The target is an ABM domain-containing protein from Streptomyces.

Target sequence: MPFTEVVTFRLREGVRTEDFLAAAFRMDREFQPTQPGYLPGSRRTLRSPDGTWMISVDWETVQDSENSQAAFADAGEITEAYLGAMDPDSARIETWELFIPPAQ

Starting binder sequence: SKLREVLERLSRLARELDLTPEQEAAAAEFIVAEPKPSAEVNGIRLSIRLGSDRGDLRFIATIEAGGRRGELKLTIDEVAEARRESRALAAQ

Predicted structure:
């Protein structure tokens, strides 16, 4: 049963958008594809009009999402750059069951 | 300092879990040293992962000692800064 992991946050004071995007896109290239159960191409980086950011990732199972969260513990510089851009008091995480429309 | 704050919170949890000094030291090293998702050392089982604390994104460190289990819920900054301080001390 597929799930979508949604993380929302504000950027920390002084973090430039281009620096955050560089870190987020390193995650797209270097971290995300190595995670078992990641649905390829599903990682999205979004910003609302009020400046809140969202990272959305689709997984084959909720367990795969949870396993990837443990992998953050040893992913080193890449995950530190990405997580370090977040205002930690604003960061939230939710998981949602994913329903995909049938192919036509 | 974030390292001191983290270690003080761990010390309180260690008292609640009746950890030996060796077990507390192993848990401290696991939390603030080089990252790894889990360890079993000195008769305790340790893990850490990102997770939700009522929707808030946190690192959640779990300590199991015998039949006792406790969690330490840390912000991203608490973990990152504590680990940076630990690495800096180790380099001296």
């Amino acid at each position: 049963m597929p799930f979508t992991e949604v993380v929302t946050f504000r950027l920390r004071e002084g973090v430039r958008t281009e620096d955050f995007l560089a870190a987020a896109f390193r995650m797209d290239r270097e971290f995300q594809p190595t995670q078992p159960g990641y649905l390829p191409g599903s990682r999205r980086t979004l910003r609302s009009p009020d400046g809140t950011w969202m990272i959305s990732v689709d997984w084959e199972t909720v367990q795969d999402s949870e396993n990837s969260q443990a992998a953050f513990a040893d992913a080193g510089e890449i995950t530190e750059a990405y997580l370090g851009a977040m205002d930690p008091d604003s960061a939230r995480i939710e998981t949602w069951e994913l329903f995909i429309p049938p192919a036509q | 300092s974030k390292l001191r704050e983290v270690l003080e919170r761990l010390s309180r949890l260690a008292r609640e879990l009746d950890l030996t000094p060796e077990q507390e030291a192993a848990a401290a090293e696991f939390i603030v040293a080089e990252p790894k998702p889990s360890a079993e050392v000195n008769g305790i089982r340790l893990s850490i992962r990102l997770g939700s604390d009522r929707g808030d994104l946190r690192f959640i460190a779990t300590i199991e000692a015998g039949g006792r289990r406790g969690e330490l819920k840390l912000t991203i900054d608490e973990v990152a800064e504590a680990r940076r301080e630990s690495r800096a001390l180790a380099a001296q």

All structures and binding effects described here were computed, and none was measured.

## Design 1: Val79Phe

Val79, in the binder's third helix, had no steady contact with the target. Swapping it for phenylalanine was predicted to strengthen binding, and this became the working design. The ring only grazed target Ala73, but binder Phe59 now packed against target Phe72, so the benefit may have been indirect.

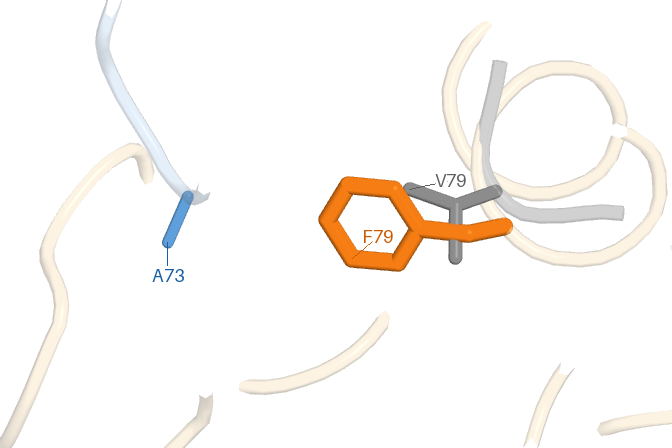
Val79Phe beside target Ala73, with the old side chain gray, the new one orange and target residues blue. Dashes in these pictures mark polar contacts in a single prediction; the text counts only contacts that most of the models share.

## Design 2: Ile48Ala/Gly55Glu/Asp77Lys

Binder Ile48 brushed target Ala70 and Ala73, Gly55 made a backbone hydrogen bond with target Ile93, and Asp77 formed a salt bridge with target Arg12 while resting on Pro88. The swaps were predicted to weaken binding sharply and were dropped. No reliable pose emerged. Lysine facing Arg12 would turn attraction into repulsion, though the other swaps may share the blame.

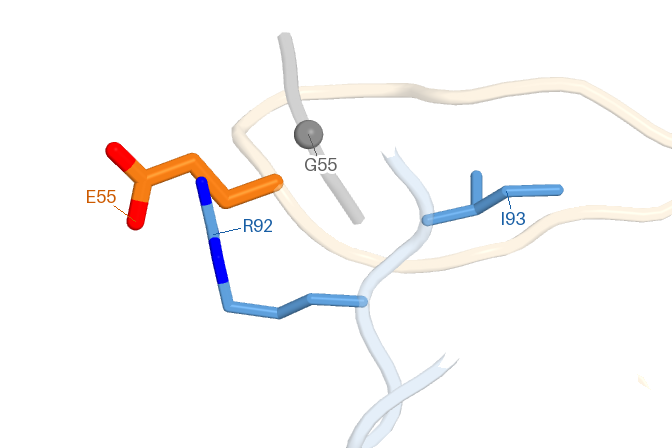
Gly55Glu overlaid on the earlier pose, with target Arg92 and Ile93.

## Design 3: Leu57Phe/Phe59Met

Both positions lay on the binder's third strand. Leu57 hydrogen-bonded to the backbone of target Ala91 and packed against Ala91, Arg92 and Ile93, while Phe59 contacted target Phe72 and Leu83. Predicted binding was far weaker, and the pair was discarded. The binder could not be placed confidently, perhaps because two neighboring hydrophobic contacts had been reshaped at once.

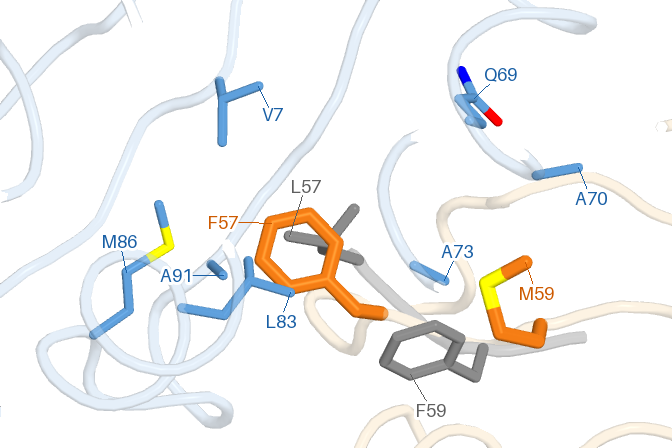
Leu57Phe/Phe59Met among target residues including Val7, Leu83, Met86 and Ala91.

## Design 4: Pro35Gly/Ala80Tyr

Binder loop residue Pro35 lay against target Asp74, and Ala80, in the third helix, made no lasting contact. This pair was predicted to strengthen binding and was carried forward. Gly35 only skimmed the target, whereas Tyr80 reached target Ala75, Glu80 and Leu83, and binder Ile76 gained target Met86. The added aromatic packing was the likelier explanation, though the swaps came together.

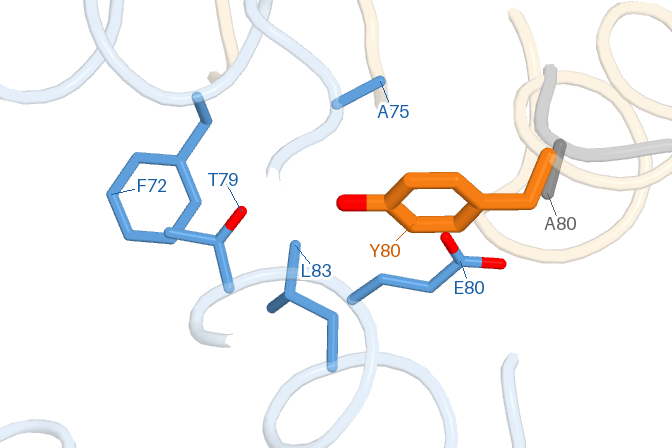
Ala80Tyr with target Phe72, Ala75, Thr79, Glu80 and Leu83.

## Design 5: Leu57Glu/Phe79Ala

Binder Leu57 sat against target residues 91 to 93, and Phe79 lightly touched target Ala73. The swaps greatly weakened predicted binding and were not kept. No dependable pose was found. Burying a carboxylate in a largely nonpolar site would be costly, but the ring at 79 had also been removed.

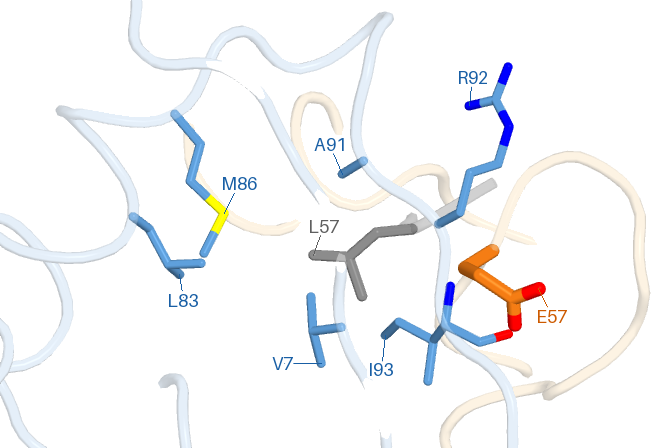
Leu57Glu with target Val7, Leu83, Met86 and Ala91 to Ile93.

## Design 6: Tyr80Asp

Binder Tyr80 covered target Ala75, Glu80 and Leu83. Aspartate was predicted to weaken binding severely, so tyrosine stayed. Asp80 held no steady contact, binder Ile76 lost target Met86, and binder Arg84 lost a salt bridge to target Glu80. A short acid probably both forfeited the ring's packing and repelled that glutamate.

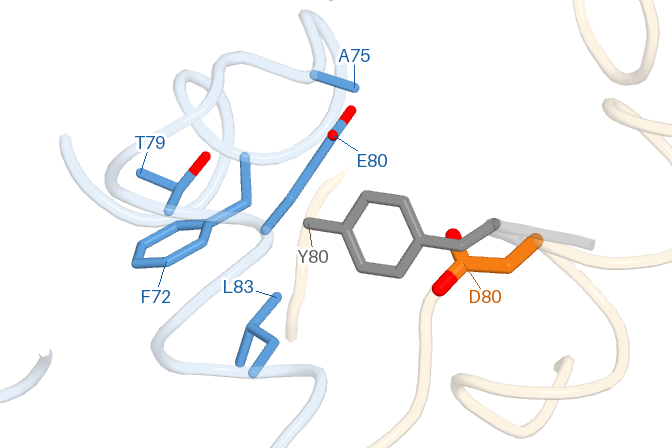
Tyr80Asp with target Ala75, Glu80 and Leu83.

## Design 7: Gly35Pro/Pro37Arg/Ala82Ser

In the binder's loop, Gly35 grazed target Ala73 and Asp74, and Pro37 packed on target Ala70; helical Ala82 had no stable contact. Binding was predicted to strengthen, making this the working design. Arg37 lay across target Ala70 and Ala71 and formed a salt bridge with Asp74. Contacts at 35 and 82 were unchanged, which pointed to the arginine without isolating it.

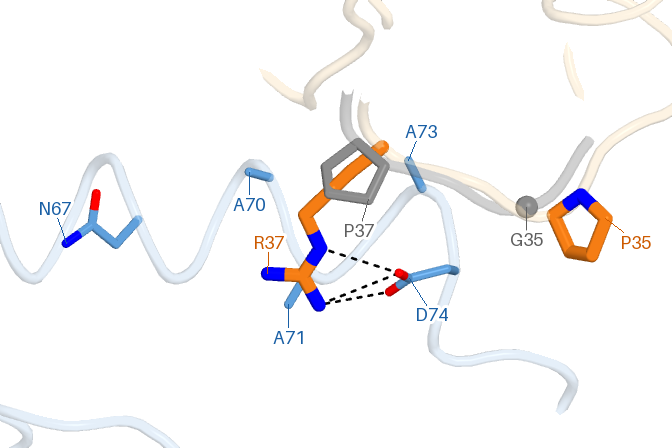
Pro37Arg and Gly35Pro with target Ala70, Ala71, Ala73 and Asp74.

## Design 8: Pro35His/Arg54Trp/Arg58Phe

Binder Pro35 skimmed target Ala73 and Asp74, Arg54 made a backbone-mediated hydrogen bond to target Arg92, and Arg58 brushed target Pro88. The trio was set aside, with much weaker predicted binding. Positions 35 and 54 kept their contacts, but Phe58 made none consistently. Binder Leu57, Ile76 and Asp77 lost packing with target Arg92, Met86 and Pro88 respectively, suggesting that this side of the interface had loosened.

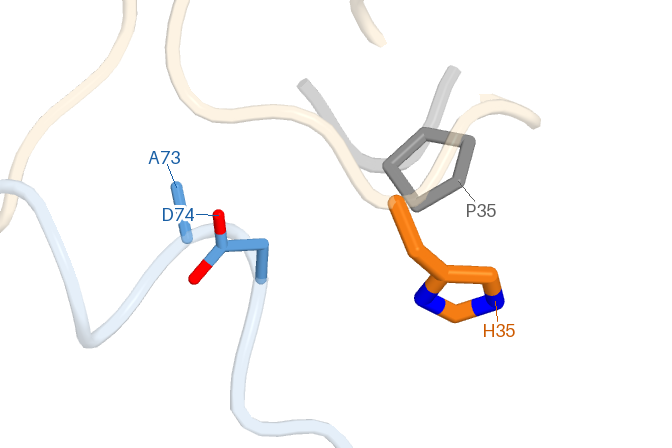
Pro35His beside target Ala73 and Asp74.

## Design 9: Leu50Phe/Asp56Met/Thr75Val

Leu50, on the binder's second strand, bonded backbone to backbone with target Gln69 and packed on Gln69, Phe72 and Leu83. Binder Asp56 formed a salt bridge with target Arg92, and Thr75 grazed target Pro88. A large predicted weakening ruled these swaps out. Phe50 kept its hydrogen bond but lost packing on Gln69, Met56 lay against target Asp89 and Arg92, and Val75 packed on Pro88. Those nonpolar contacts apparently could not offset the losses, which included the salt bridge.

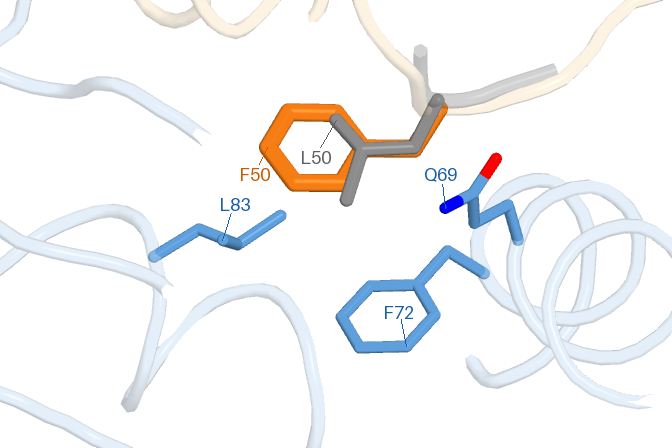
Leu50Phe with target Gln69, Phe72 and Leu83.

## Design 10: Pro35Asp/Leu50Phe

Binder Pro35 lay lightly on target Ala73 and Asp74, and Leu50 held its backbone bond and packing around target Gln69. These swaps were predicted to weaken binding greatly and were abandoned. Phe50 still met target Phe72 and Leu83 but lost Gln69 entirely, while Asp35 brushed the like-charged Asp74. Either crowding by the ring or charge repulsion could have been responsible.

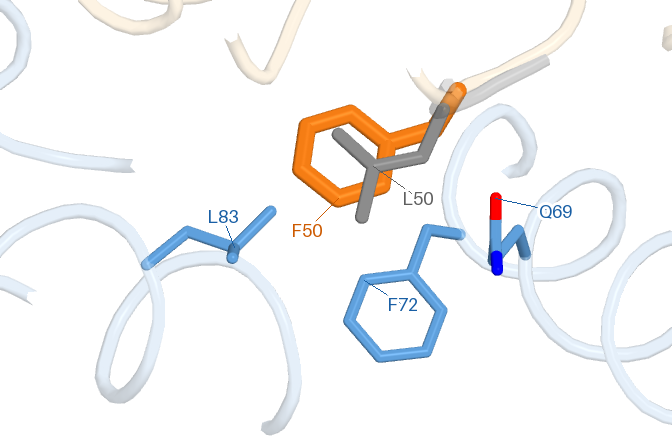
Leu50Phe alongside target Gln69, Phe72 and Leu83.

## Design 11: Leu57Arg

Binder Leu57 was nestled against target Ala91, Arg92 and Ile93. This single swap weakened predicted binding drastically, and leucine was retained. The complex had no trustworthy pose. A long, charged side chain presumably fitted poorly in this mostly hydrophobic spot beside a target arginine.

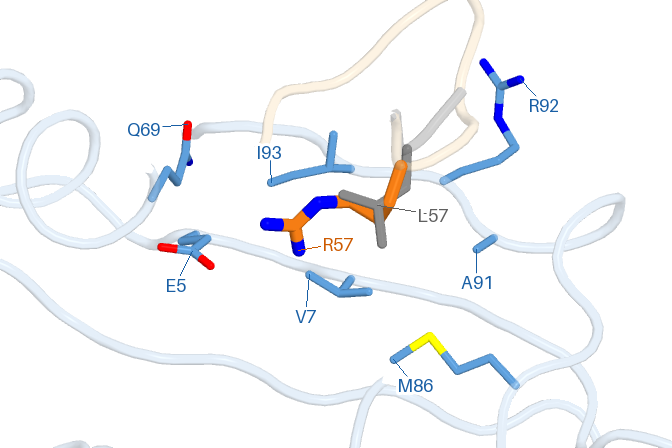
Leu57Arg overlaid on the earlier pose, with target Val7, Met86 and Ala91 to Ile93.

## Design 12: Asp56Asn/Leu57Phe

Binder Asp56 paired with target Arg92, next to Leu57 and its contacts with target residues 91 to 93. The modelled binding was much weaker, so neither swap survived. Asn56 offered Arg92 only a hydrogen bond. Phe57 reached target Val7, Leu83 and Met86 but left Arg92, and binder Arg54 lost its bond to that arginine too. Broader packing seemed a poor trade for the hold on Arg92.

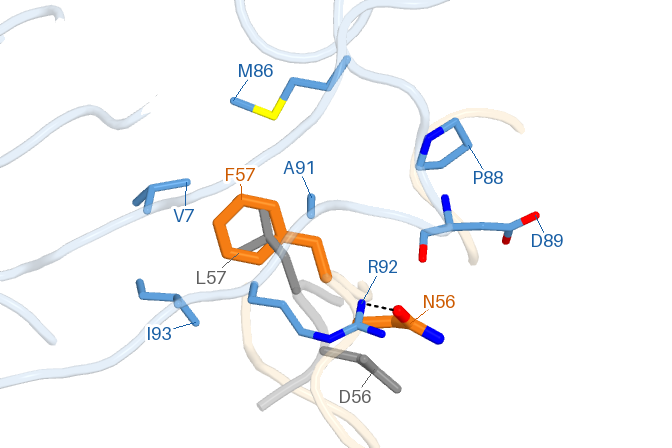
Leu57Phe/Asp56Asn with target Val7, Met86, Ala91, Arg92 and Ile93.

## Design 13: Ser52Thr/Arg58Asn

Binder strand residues Ser52 and Arg58 made only glancing contact with target Ile93 and Pro88, respectively. The swaps were predicted to weaken binding substantially and were rejected. Thr52 still grazed Ile93, Asn58 lost touch, and the same packing with target Arg92, Met86 and Pro88 vanished as in design 8. Arg58 may have supported its neighbors, but it was never changed alone.

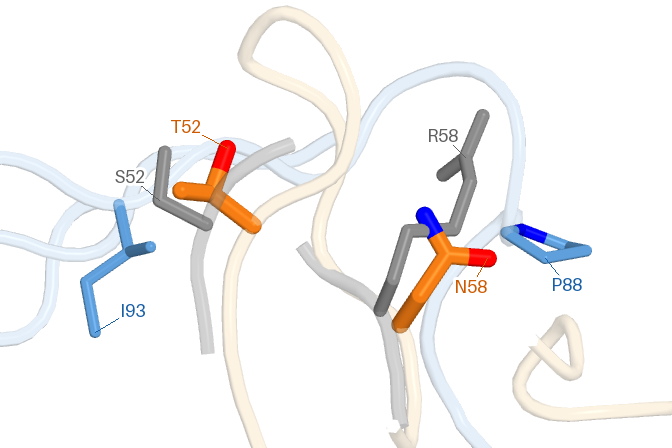
Ser52Thr/Arg58Asn with target Pro88 and Ile93.

## Design 14: Arg83Lys

Arg83, in the binder's third helix, just reached target Ala73. Lysine left predicted binding essentially unchanged and was not adopted. It made no steady contact, so the arginine's touch had probably contributed little.

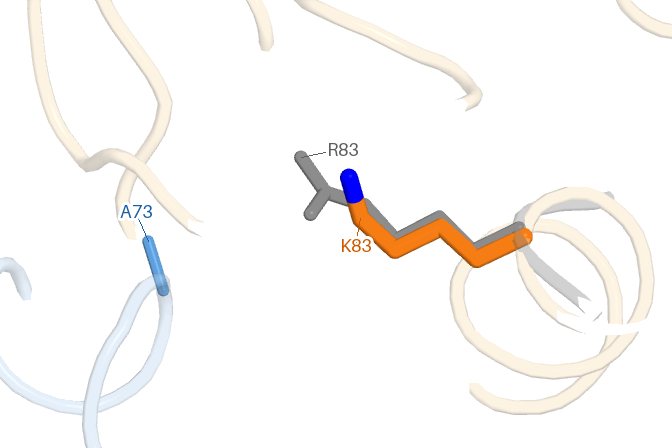
Arg83Lys near target Ala73.

## Design 15: Leu50Gly

Binder Leu50 packed against target Gln69, Phe72 and Leu83 and bonded to the Gln69 backbone. Predicted binding stayed about the same with glycine, and the working design kept leucine. Gly50 lost the packing but made backbone hydrogen bonds with both Gln69 and Ala70, while binder Arg37 and Ile48 settled onto target Ala73. These gains may have compensated, suggesting that backbone pairing mattered more here than bulk.

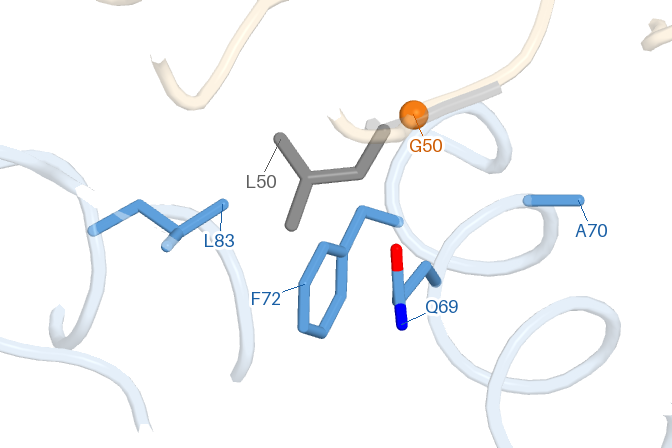
Leu50Gly with target Gln69, Ala70, Phe72 and Leu83.

## Design 16: Arg37Ile/Gly55Ser

Binder Arg37 spanned target Ala70 and Ala71 and paired with Asp74, and Gly55 bonded to the backbone of target Ile93. The swaps were predicted to weaken binding heavily and were left behind. Ile37 packed on Ala70 and Ala73 without a salt bridge, and Ser55 kept its hydrogen bond. The lost charge pair was a plausible cause, though serine could also have strained a loop suited to glycine.

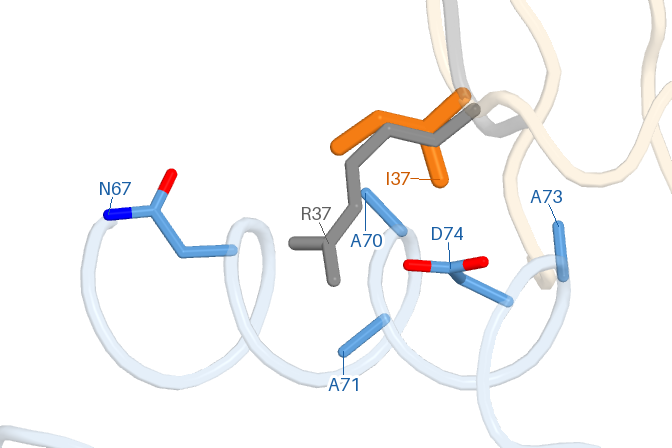
Arg37Ile with target Ala70, Ala71, Ala73 and Asp74.

## What this target wants

Design 7 was the best overall, with a confidently modelled interface and far stronger predicted binding than the start. It carried Pro37Arg/Val79Phe/Ala80Tyr/Ala82Ser, with proline restored at 35.

Final binder sequence: SKLREVLERLSRLARELDLTPEQEAAAAEFIVAEPKRSAEVNGIRLSIRLGSDRGDLRFIATIEAGGRRGELKLTIDEFYESRRESRALAAQ

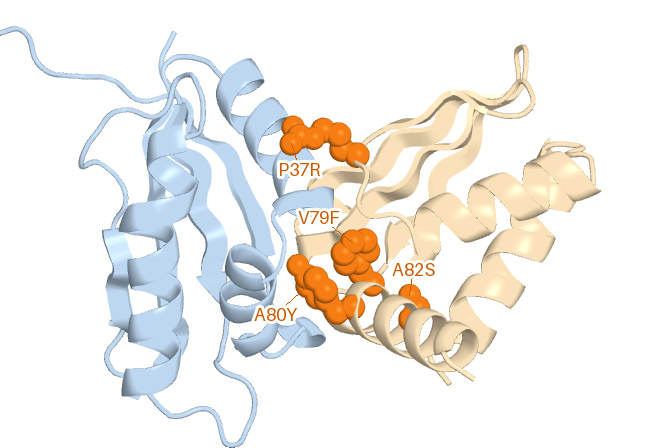
The final complex, with the target pale blue, the binder pale orange and side chains that differ from the start as orange spheres.

The predictions favored backbone hydrogen bonds from binder positions 50, 55 and 57 to target Gln69, Ile93 and Ala91, supported by hydrophobic packing. They favored leucine at binder position 57, with Phe59 and Ile76 covering target Phe72, Leu83 and Met86, and aromatic rings at binder positions 79 and 80. Binder position 50 accepted leucine or glycine.

Around that core, they favored complementary charges: binder Arg37 with target Asp74, Asp56 with target Arg92, Asp77 with target Arg12, and Arg84 with target Glu80.

The clearest things to avoid in the binder were arginine at 57 and aspartate at 80. With less certainty, since the swaps came in groups, the predictions also disfavored glutamate at 57, phenylalanine at 50 or 57, replacing Gly55 or Arg58, and breaking the salt bridges.